Our target was cytochrome c from Longimonas: MARFLIHGFVLFVTAGWLAGCTPGDSERPASPTNDPVAYGERVYALRCQTCHQADGSGVRGAFPPLKPNTWVQGDRGRLIRLVLHGMGGEIEVRGSTYQGVMPAFNYLSDDEIAAVLTYVRQSFGNDTTSVSPKHVAAVRAANEAPRGGWSASELWEATGIPDLAPPNSTTKDQPAAE

We began with an antibody Fv, its heavy (HC) and light (LC) chains each numbered sequentially: VH: QVQLQESGPGLVKPSETLSLTCTVSGGSISGPLLSWGWIRQPPGKGLEWIGSIYYSGSTEYNPSLKSRVTISVDTSKNQFSLKMNSMTAADTAVYYCAREEISILREGGIRFVNRLDYWGQGTLVTVSS VL: QSALTQPPSVSGAPGQRVAISCTGSSANIGGGYGVHWYQQLPRTAPKLLIYGNSNRPSGVPDRFSGSQSGTSASLVITGLQPEDEADYFCQSSEDGLQWQVFGTGTKVTVL

Predicted complex (target, then binder):
């Protein structure tokens, strides 16, 4: 007892415990900076999943699927506008028509919006480019405020940053608006 | 007025790692329309963009250099850094840090452009035995 | 990623007009990302001269002007001065502003 307390315990506690008890935080929770896809999944679960479902299948006639389609895989600037200010009216996705209101999410941070859009664009069968928080910040700073959210036709008009196709793509067919 | 200053070794041996730091003063590194970039210029030659970092840690890299470049940011020190592995004589250059700023142009429609509006003085890095 | 193409050099006498071309592709200049111009005096860092094709930052003389058409851009210096002797670089973006690309550079010589 006394030998252990004086020599063994103190040495084990100071040498082993201090060295072993101070490792870095190598298993930190996902964040927008170290794992944007995992962080985006959490934002999706909190903000998007109720309507678009856990598997991105949507609800027939009510909420469009997030499976591969021209909205999800297309222009990132358009998608950012849609999430910031919401959308109403009729939309066609994967050959089906949907009607309803998607609420505005402009109260989310630029990092949260970038992460959830990156997650969506890389999930549900999608495998396309990420969305940067700087791009979200730019669209927000442009201060576009559609009355009552966007319509599909307003979002398809050429404005803002061109389509961000993967490297070596030739799908950029919109010249700069001069 | 925003100022950027590079610091780090001026001489690196072949196959070693270059490590440079850029200190930002006169303004915060944490701007939503800002990124912080590294550019190099071999003696007598042109400018090559290496990559940039957003204050939240998001990075973009020149595809030709991506495999050996890491850019990091420390917002508490108002600094960002470059590491480049496996240095060779071809990597001898002046290395600049710069601020990348998005400007919003409203000429008939909204456009975004990304410009390098403030540059450091540059630091010469020589790769030699 | 390819550099934007510029002539290696141009020259002019004091008071003359010189023009510097910058040629890219639909992936950069033709994509609507804008063209920026930098002046680099000997042994100094580049300085932003023109941004977004034609905008001058405060303190840049109005004898510097820029334009863009299609996949090309141009910097024009009118009333050429001895202090304009420098290297000039164009720059644009690719992949939605995420990648920056510089021109090959043009040395302006004042005769």
């Amino acid at each position: 007892m006394a030998r252990f307390l004086i020599h063994g315990f103190v040495l084990f506690v100071t040498a082993g415990w201090l060295a072993g008890c101070t490792p870095g935080d190598s298993e930190r929770p996902a964040s927008p900076t170290n794992d944007p896809v995992a962080y985006g999944e959490r934002v999706y679960a909190l903000r998007c999943q109720t309507c678009h479902q856990a598997d991105g299948s949507g609800v027939r006639g009510a909420f469009p699927p997030l499976k591969p389609n021209t909205w999800v895989q297309g222009d990132r600037g358009r998608l950012i506008r849609l999430v910031l200010h919401g959308m109403g009216g009729e939309i066609e996705v994967r050959g089906s028509t949907y009607q309803g209101v998607m609420p505005a999410f402009n109260y989310l941070s630029d990092d949260e919006i970038a992460a959830v859009l990156t997650y969506v664009r890389q999930s549900f069968g999608n495998d396309t480019t990420s969305v940067s928080p700087k791009h979200v910040a730019a669209v927000r700073a442009a201060n576009e405020a559609p009355r009552g959210g966007w319509s599909a036709s307003e979002l398809w008009e050429a404005t803002g940053i061109p389509d961000l196709a993967p490297p070596n793509s030739t799908t950029k067919d919109q010249p700069a608006a001069e | 007025q925003v100022q950027l200053q590079e610091s780090g070794p001026g001489l690196v041996k072949p196959s070693e790692t270059l490590s440079l730091t850029c200190t930002v003063s006169g303004g915060s590194i944490s701007g939503p329309l800002l990124s912080w970039g590294w550019i190099r210029q071999p003696p007598g030659k042109g400018l090559e963009w290496i990559g940039s970092i957003y204050y939240s840690g998001s990075t973009e890299y020149n595809p030709s250099l991506k495999s050996r470049v890491t850019i990091s940011v420390d917002t508490s020190k108002n600094q960002f850094s470059l590491k480049m592995n496996s240095m060779t004589a071809a990597d001898t250059a002046v290395y600049y840090c710069a601020r990348e700023e998005i400007s919003i142009l409203r000429e008939g429609g909204i456009r975004f452009v990304n410009r390098l509006d403030y540059w450091g003085q540059g630091t010469l890095v020589t790769v030699s035995s | 990623q390819s550099a934007l193409t510029q002539p290696p050099s141009v020259s002019g006498a004091p008071g003359q007009r010189v023009a510097i071309s910058c040629t890219g592709s639909s992936a950069n200049i033709g994509g609507g990302y804008g063209v920026h111009w930098y002046q680099q005096l000997p042994r100094t860092a580049p300085k932003l001269l023109i941004y977004g094709n034609s905008n001058r930052p405060s303190g840049v003389p109005d004898r510097f002007s820029g334009s863009q058409s299609g996949t090309s851009a141009s910097l024009v210096i009118t009333g050429l001065q001895p202090e304009d002797e420098a290297d000039y670089f164009c720059q644009s973006s690719e992949d939605g502003l995420q990648w920056q690309v510089f021109g090959t550079g043009t040395k302006v010589t004042v005769l």

Every structure and binding effect here was inferred by computation, not observed in an experiment.

The first step brought two swaps, HC S58Y and HC I110V, and with them engagement with the target was predicted to improve. In CDR-H2, HC Ser58 had rested against the target's Pro133, and the broader tyrosine ring covered Ser132 as well. In CDR-H3, the shorter valine gave up isoleucine's contacts with target Ala142 and Glu144. As the binder shifted, the backbone hydrogen bond from HC position 110 moved from target Gly160 to Ile161, while HC Arg111 took over Gly160. Either swap could have helped, and both entered the baseline, our best design so far.

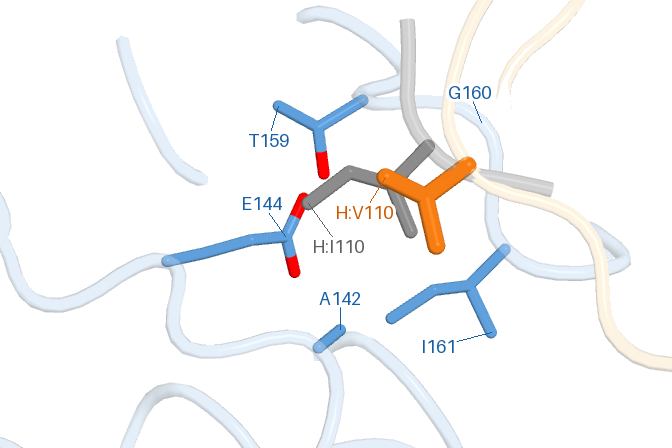
HC I110V near target Ala142, Glu144, Gly160 and Ile161, with the old side chain gray, the new one orange and the target blue. Only one of the repeated predictions is pictured each time, with dashes for its possible hydrogen bonds; the text counts only contacts that most of the models share.

Next, the binder was altered by HC Y54F and HC Y58S, and its modelled grip loosened. Without its hydroxyl, the ring at HC position 54 kept target Pro133 but lost Lys134. The restored serine traded its predecessor's packing for a hydrogen bond to target Asp111. HC Ser35 also let go of target Lys134, and new contacts elsewhere apparently did not compensate. We kept the baseline.

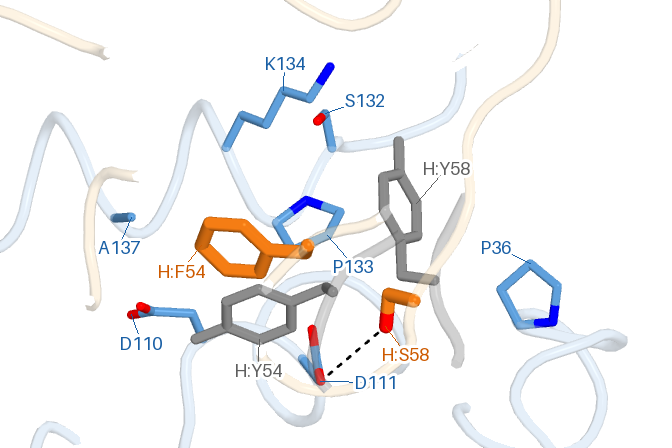
HC Y54F and HC Y58S beside target Asp111, Ser132, Pro133 and Lys134.

Predicted affinity following HC Y54E, HC V110L, HC N114E and LC G96D turned out far lower. HC Tyr54 and HC Asn114 had both contacted target Lys134, and LC Gly96 had grazed target Arg76. Acids near those basic residues looked chemically reasonable, but no reliable arrangement of the complex emerged, so contacts could not explain the loss.

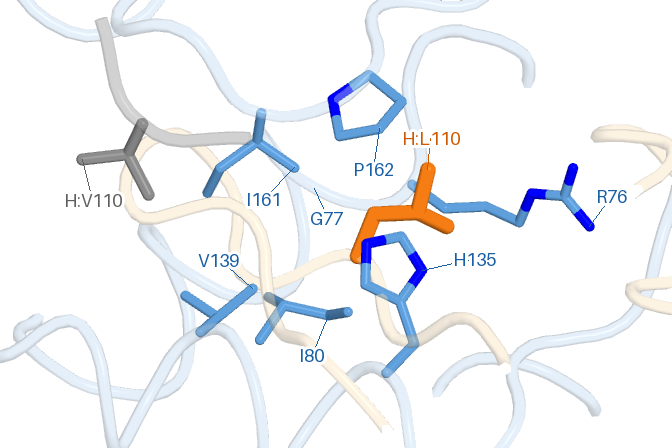
HC V110L laid onto the earlier pose, with target Val139, Ile161 and Pro162.

After HC L34F, HC Y58H, HC E60D and LC G31L, the binder was expected to bind much more loosely. Of the replaced residues, only HC Tyr58 had made substantial contact, against target Ser132 and Pro133. Its loss may have mattered, though the variant could not be placed with confidence.

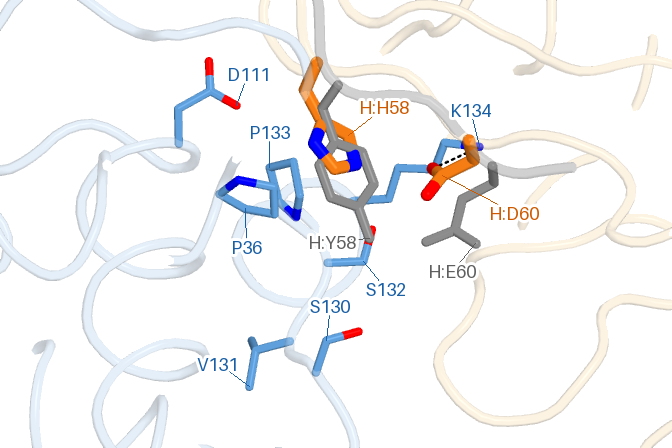
HC Y58H and HC E60D near target Ser130, Ser132 and Pro133.

Once the binder acquired HC R111M, HC F112P, HC N114E and LC Y33N, the complex was computed to be less stable. HC Phe112 had lain across target Ala138, Val139, Ala142 and Ile161, a nonpolar patch suited to an aromatic ring. Proline reached only Ala138 and Ile161 of that patch. HC Met111 lost the backbone bond to target Gly160, and LC position 33 moved from target Pro162 to Leu164. HC Glu114 did form a salt bridge with target Lys134, but one favorable pair did not rescue the set.

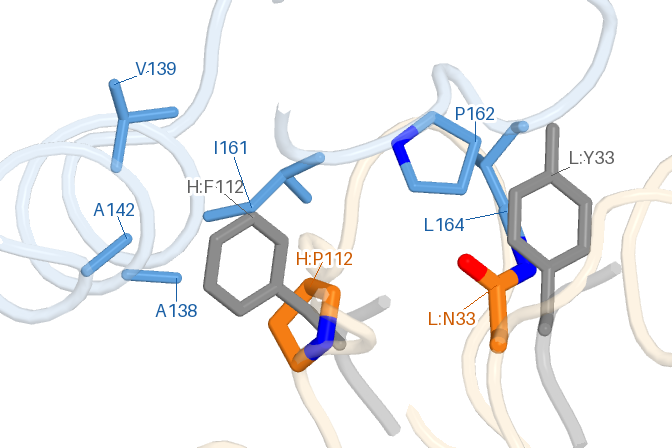
HC F112P and LC Y33N with target Ala138, Val139, Ile161, Pro162 and Leu164.

Then came HC L33Y with LC Q98I, giving a far looser predicted binder than the baseline. HC Leu33 had fitted against Ala137, Ala138 and Ala141 on a target helix, while LC Gln98 had hydrogen-bonded to target Ser130 and the backbone of Ser132. Tyrosine may have been too bulky, and isoleucine had no polar group to offer, but there was no dependable structure to check either idea.

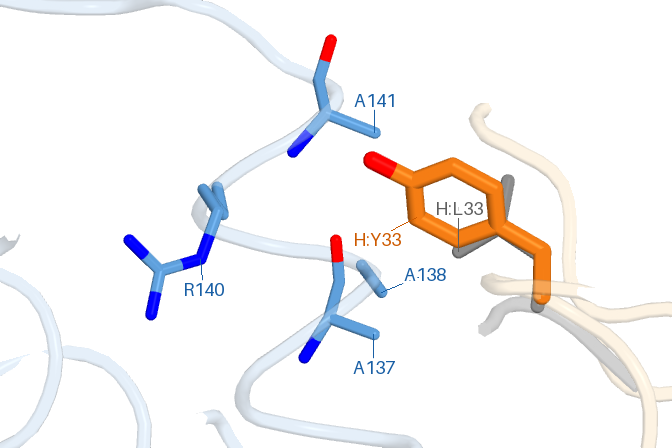
HC L33Y overlaid on the earlier pose, facing target Ala137, Ala138 and Ala141.

When the binder took on LC G32E and LC L97T, its predicted engagement was impaired. Neither original residue had held a steady contact, nor did the threonine, but the glutamate made a salt bridge with target Arg76. In the shifted complex, HC Arg106 also paired with target Glu144. Meanwhile HC Leu33, HC Tyr58 and HC Ile104 slipped off target Ala138, Ser132 and Ala141, respectively, which perhaps outweighed the gains.

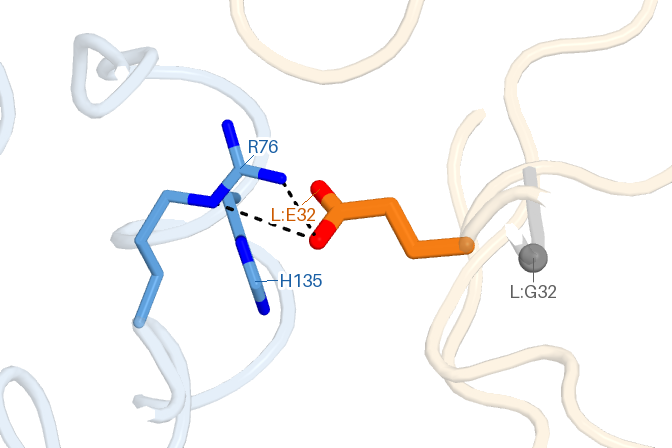
LC G32E near target Arg76 and His135, with the old binder laid onto the new pose.

The next step altered the binder by HC S35Y and HC R111N, and its computed grip weakened sharply. Little HC Ser35 had nestled against target Lys134 and hydrogen-bonded to it, so a tyrosine might have crowded that spot. HC Arg111 had held target Gly160 through its backbone. With the variant's placement uncertain, the two effects could not be separated.

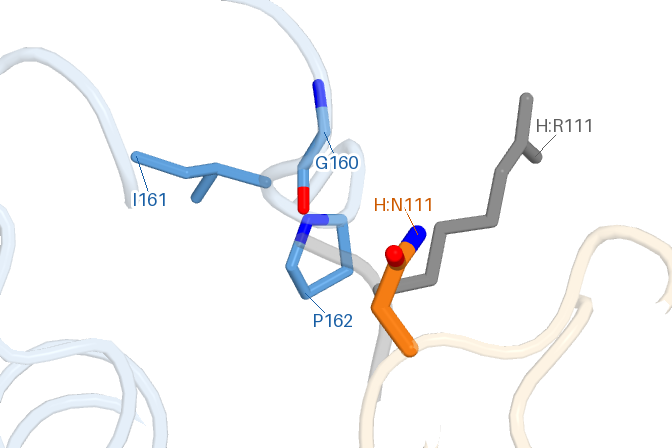
HC R111N beside target Gly160, Ile161 and Pro162.

Modelled affinity following HC G57R and HC F112Y came out much lower. The arginine merely brushed target Thr33, where glycine had made no steady contact. The tyrosine kept target Ala138, Val139 and Ala142 but lost Ile161, and the backbone bonds from HC Val110 and HC Arg111 disappeared. A hydroxyl may have sat poorly on this nonpolar patch, although that swap was not tested alone.

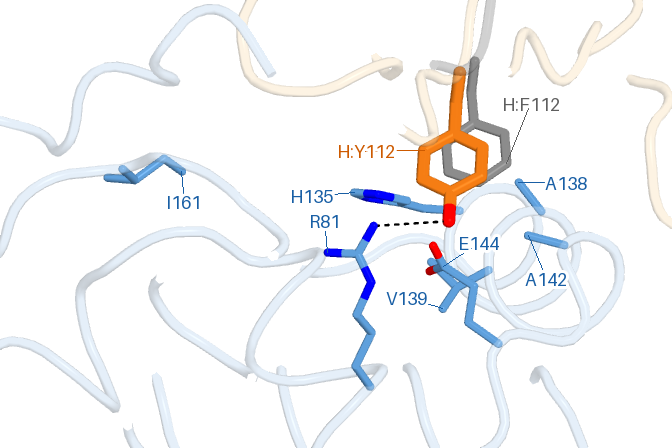
HC F112Y among target Ala138, Val139, Ala142 and Ile161.

After HC V110L, HC F112P, LC Y33N and LC Q98I, binding was predicted to be far weaker. In a shifted complex, the leucine met target Arg81, and the proline met His135 instead of phenylalanine's nonpolar patch. LC Asn33 had no steady partner, and LC Ile98 touched target Ser130 without glutamine's hydrogen bonds. Losses across several loops probably added up.

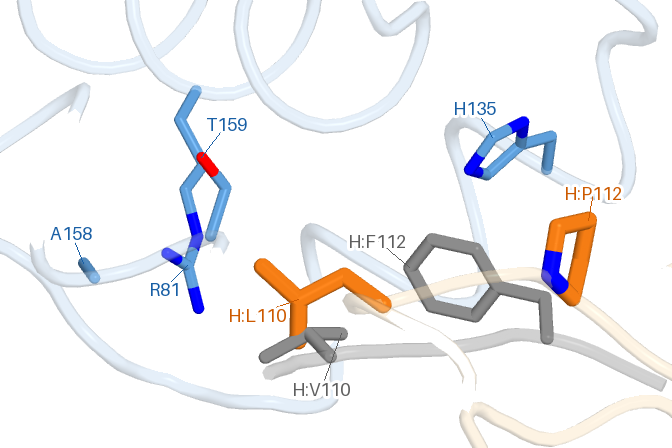
HC V110L and HC F112P near target Arg81 and His135, with the old binder laid onto the new pose.

With HC Y54E, HC G108R, HC R111M and LC G96D in place, the complex was predicted to be more stable. Where HC Tyr54 had simply leaned on target Pro133 and Lys134, glutamate hydrogen-bonded to Ser132 and the Lys134 backbone. This was the start of a helix, where exposed backbone amides generally welcome a carboxylate. LC Asp96 turned glycine's glancing contact with target Arg76 into a salt bridge and a hydrogen bond to its backbone, and also touched target His135, despite the like charge of Asp75 nearby.

Neither HC Arg108 nor HC Met111 held a steady contact, and the backbone bonds to target Gly160 and Ile161 were gone. The acids therefore seemed the likelier contributors. Yet both had appeared in the third step, with HC V110L and HC N114E, so their value apparently depended on their company. All four swaps entered the new baseline.

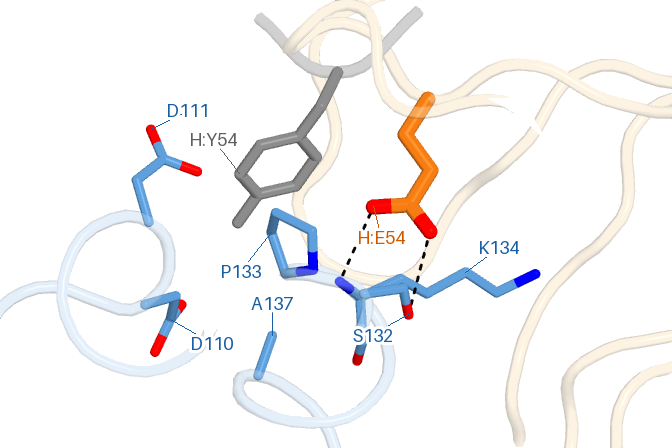
HC Y54E beside target Ser132, Pro133 and Lys134.

It was HC P32W and HC L33Y that came next, and the result was a much looser binder than this baseline, by prediction. HC Pro32 had skimmed target Lys134 and Ala137, and HC Leu33 had rested on Ala137 and Ala138. No trustworthy structure emerged, but both sets containing HC L33Y had now fared badly, suggesting limited room against the helix.

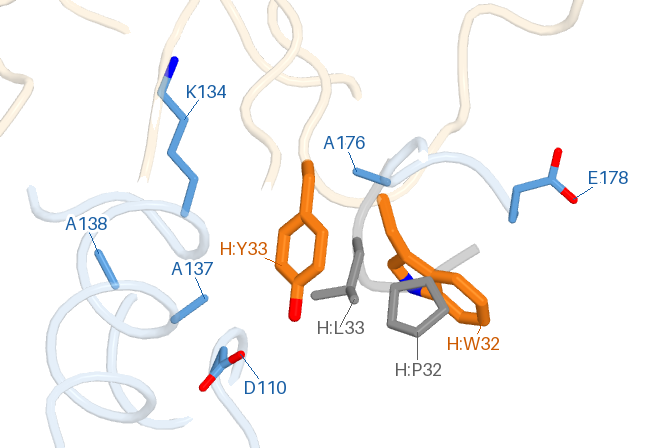
HC P32W and HC L33Y with target Lys134, Ala137 and Ala138.

When the binder took on HC P32Y, HC E100M, HC I102E and LC G31D, its modelled engagement was severely impaired. Methionine removed the charge behind HC Glu100's salt bridge to target Lys134. Glutamate put a charge where HC Ile102 had packed against target Lys134 and Ala138. The other two positions had made only faint contacts, so these were plausible causes, though the binding geometry was unresolved.

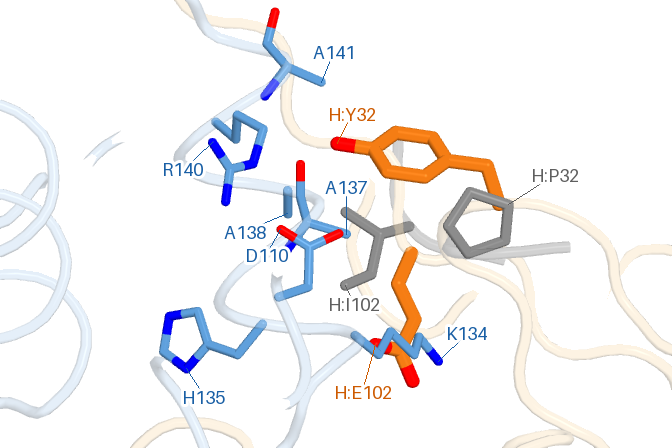
HC I102E and HC P32Y laid onto the earlier pose, near target Lys134, Ala137 and Ala138.

The binder was then altered by HC R106P, HC F112L, HC N114S and LC Q98F, and its predicted grip slackened greatly. HC Arg106 had hydrogen-bonded to the backbone of target Ala142, HC Asn114 to target Lys134, and LC Gln98, in this baseline, to target Arg76. The step replaced all those side chains along with the ring of HC Phe112. No credible pose remained to show which mattered most.

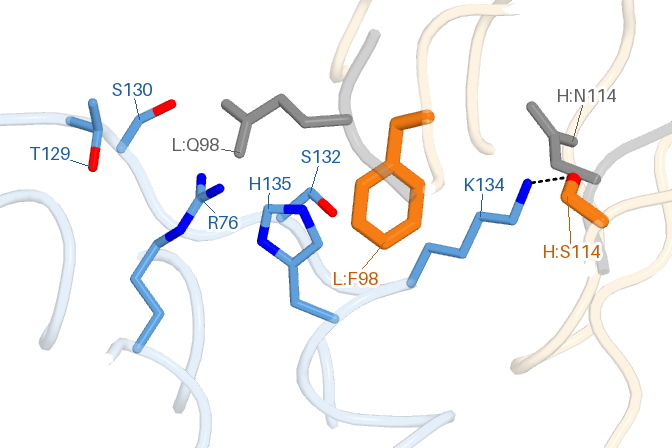
LC Q98F and HC N114S with target Arg76, Ser132 and Lys134.

Computed affinity following HC E54R, HC E60T, HC R106M and HC V110R was far lower. HC Glu60 had only grazed target Ser130, while HC Val110 had touched Glu144. Arginine at HC position 54 would have brought positive charge toward target Lys134, and methionine could not have repeated HC Arg106's bond to target Ala142. Both explanations stayed tentative, since the variant had no reliable placement.

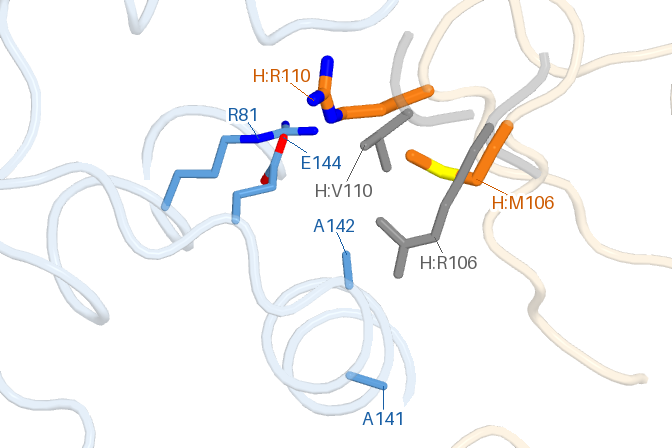
HC V110R and HC R106M overlaid on the earlier pose, near target Arg81, Ala142 and Glu144.

After HC E54Q and LC D96W, the binder was expected to hold on much more loosely. Glutamine kept glutamate's contacts with target Ser132 and Lys134. Tryptophan lay against target Gly77, His135 and Val139 but gave up aspartate's hold on Arg76. That lost salt bridge was the more visible suspect, although removing the charge near target Lys134 may also have hurt.

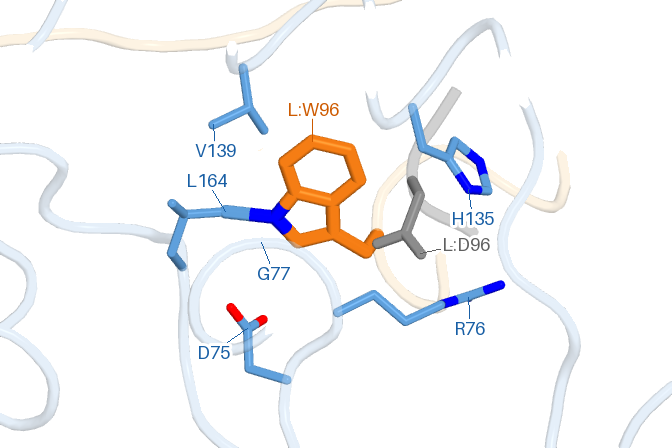
LC D96W among target Arg76, Gly77, His135 and Val139.

The best design overall thus came from the eleventh step, carrying HC Y54E, HC S58Y, HC G108R, HC I110V, HC R111M and LC G96D. It was predicted to bind far better than the start, with moderate confidence in its interface.

Its sequence was: VH: QVQLQESGPGLVKPSETLSLTCTVSGGSISGPLLSWGWIRQPPGKGLEWIGSIEYSGYTEYNPSLKSRVTISVDTSKNQFSLKMNSMTAADTAVYYCAREEISILRERGVMFVNRLDYWGQGTLVTVSS VL: QSALTQPPSVSGAPGQRVAISCTGSSANIGGGYGVHWYQQLPRTAPKLLIYGNSNRPSGVPDRFSGSQSGTSASLVITGLQPEDEADYFCQSSEDDLQWQVFGTGTKVTVL

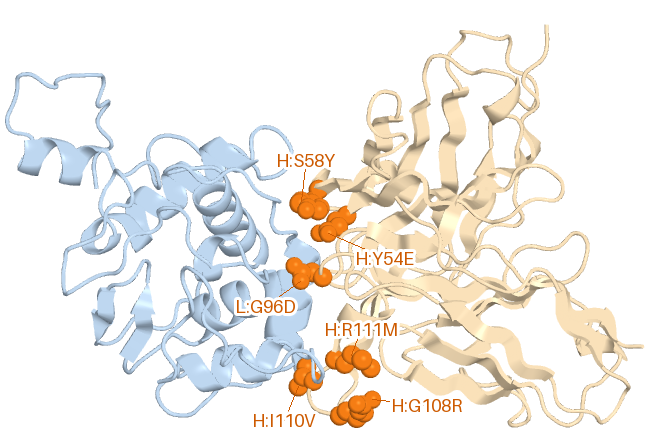
The whole final complex, with the target pale blue, the binder pale orange and the side chains changed from the start as orange spheres.

So what did this target want? Since swaps always came in groups, preferences at single positions remained inferences. The predictions favored acidic and polar partners for two basic target residues. Lys134 was surrounded by HC Glu54, HC Glu100, HC Asn114 and a small HC Ser35, while Arg76 was held by LC Asp96 and LC Gln98. They also favored tyrosine at HC position 58, spanning target Ser130 to Pro133. The target's alanine-rich helix face took nonpolar side chains, namely HC Leu33, HC Ile102, HC Ile104 and HC Phe112, with HC Arg106 bonding to the backbone at the helix's end.

The predictions went against sets that put bulky rings into CDR-H1, replaced HC Phe112, HC Asn114 or LC Gln98, or removed the acids facing target Lys134 and Arg76. Extra salt bridges were not enough in themselves: the favored design paired those charges while keeping the helix face covered.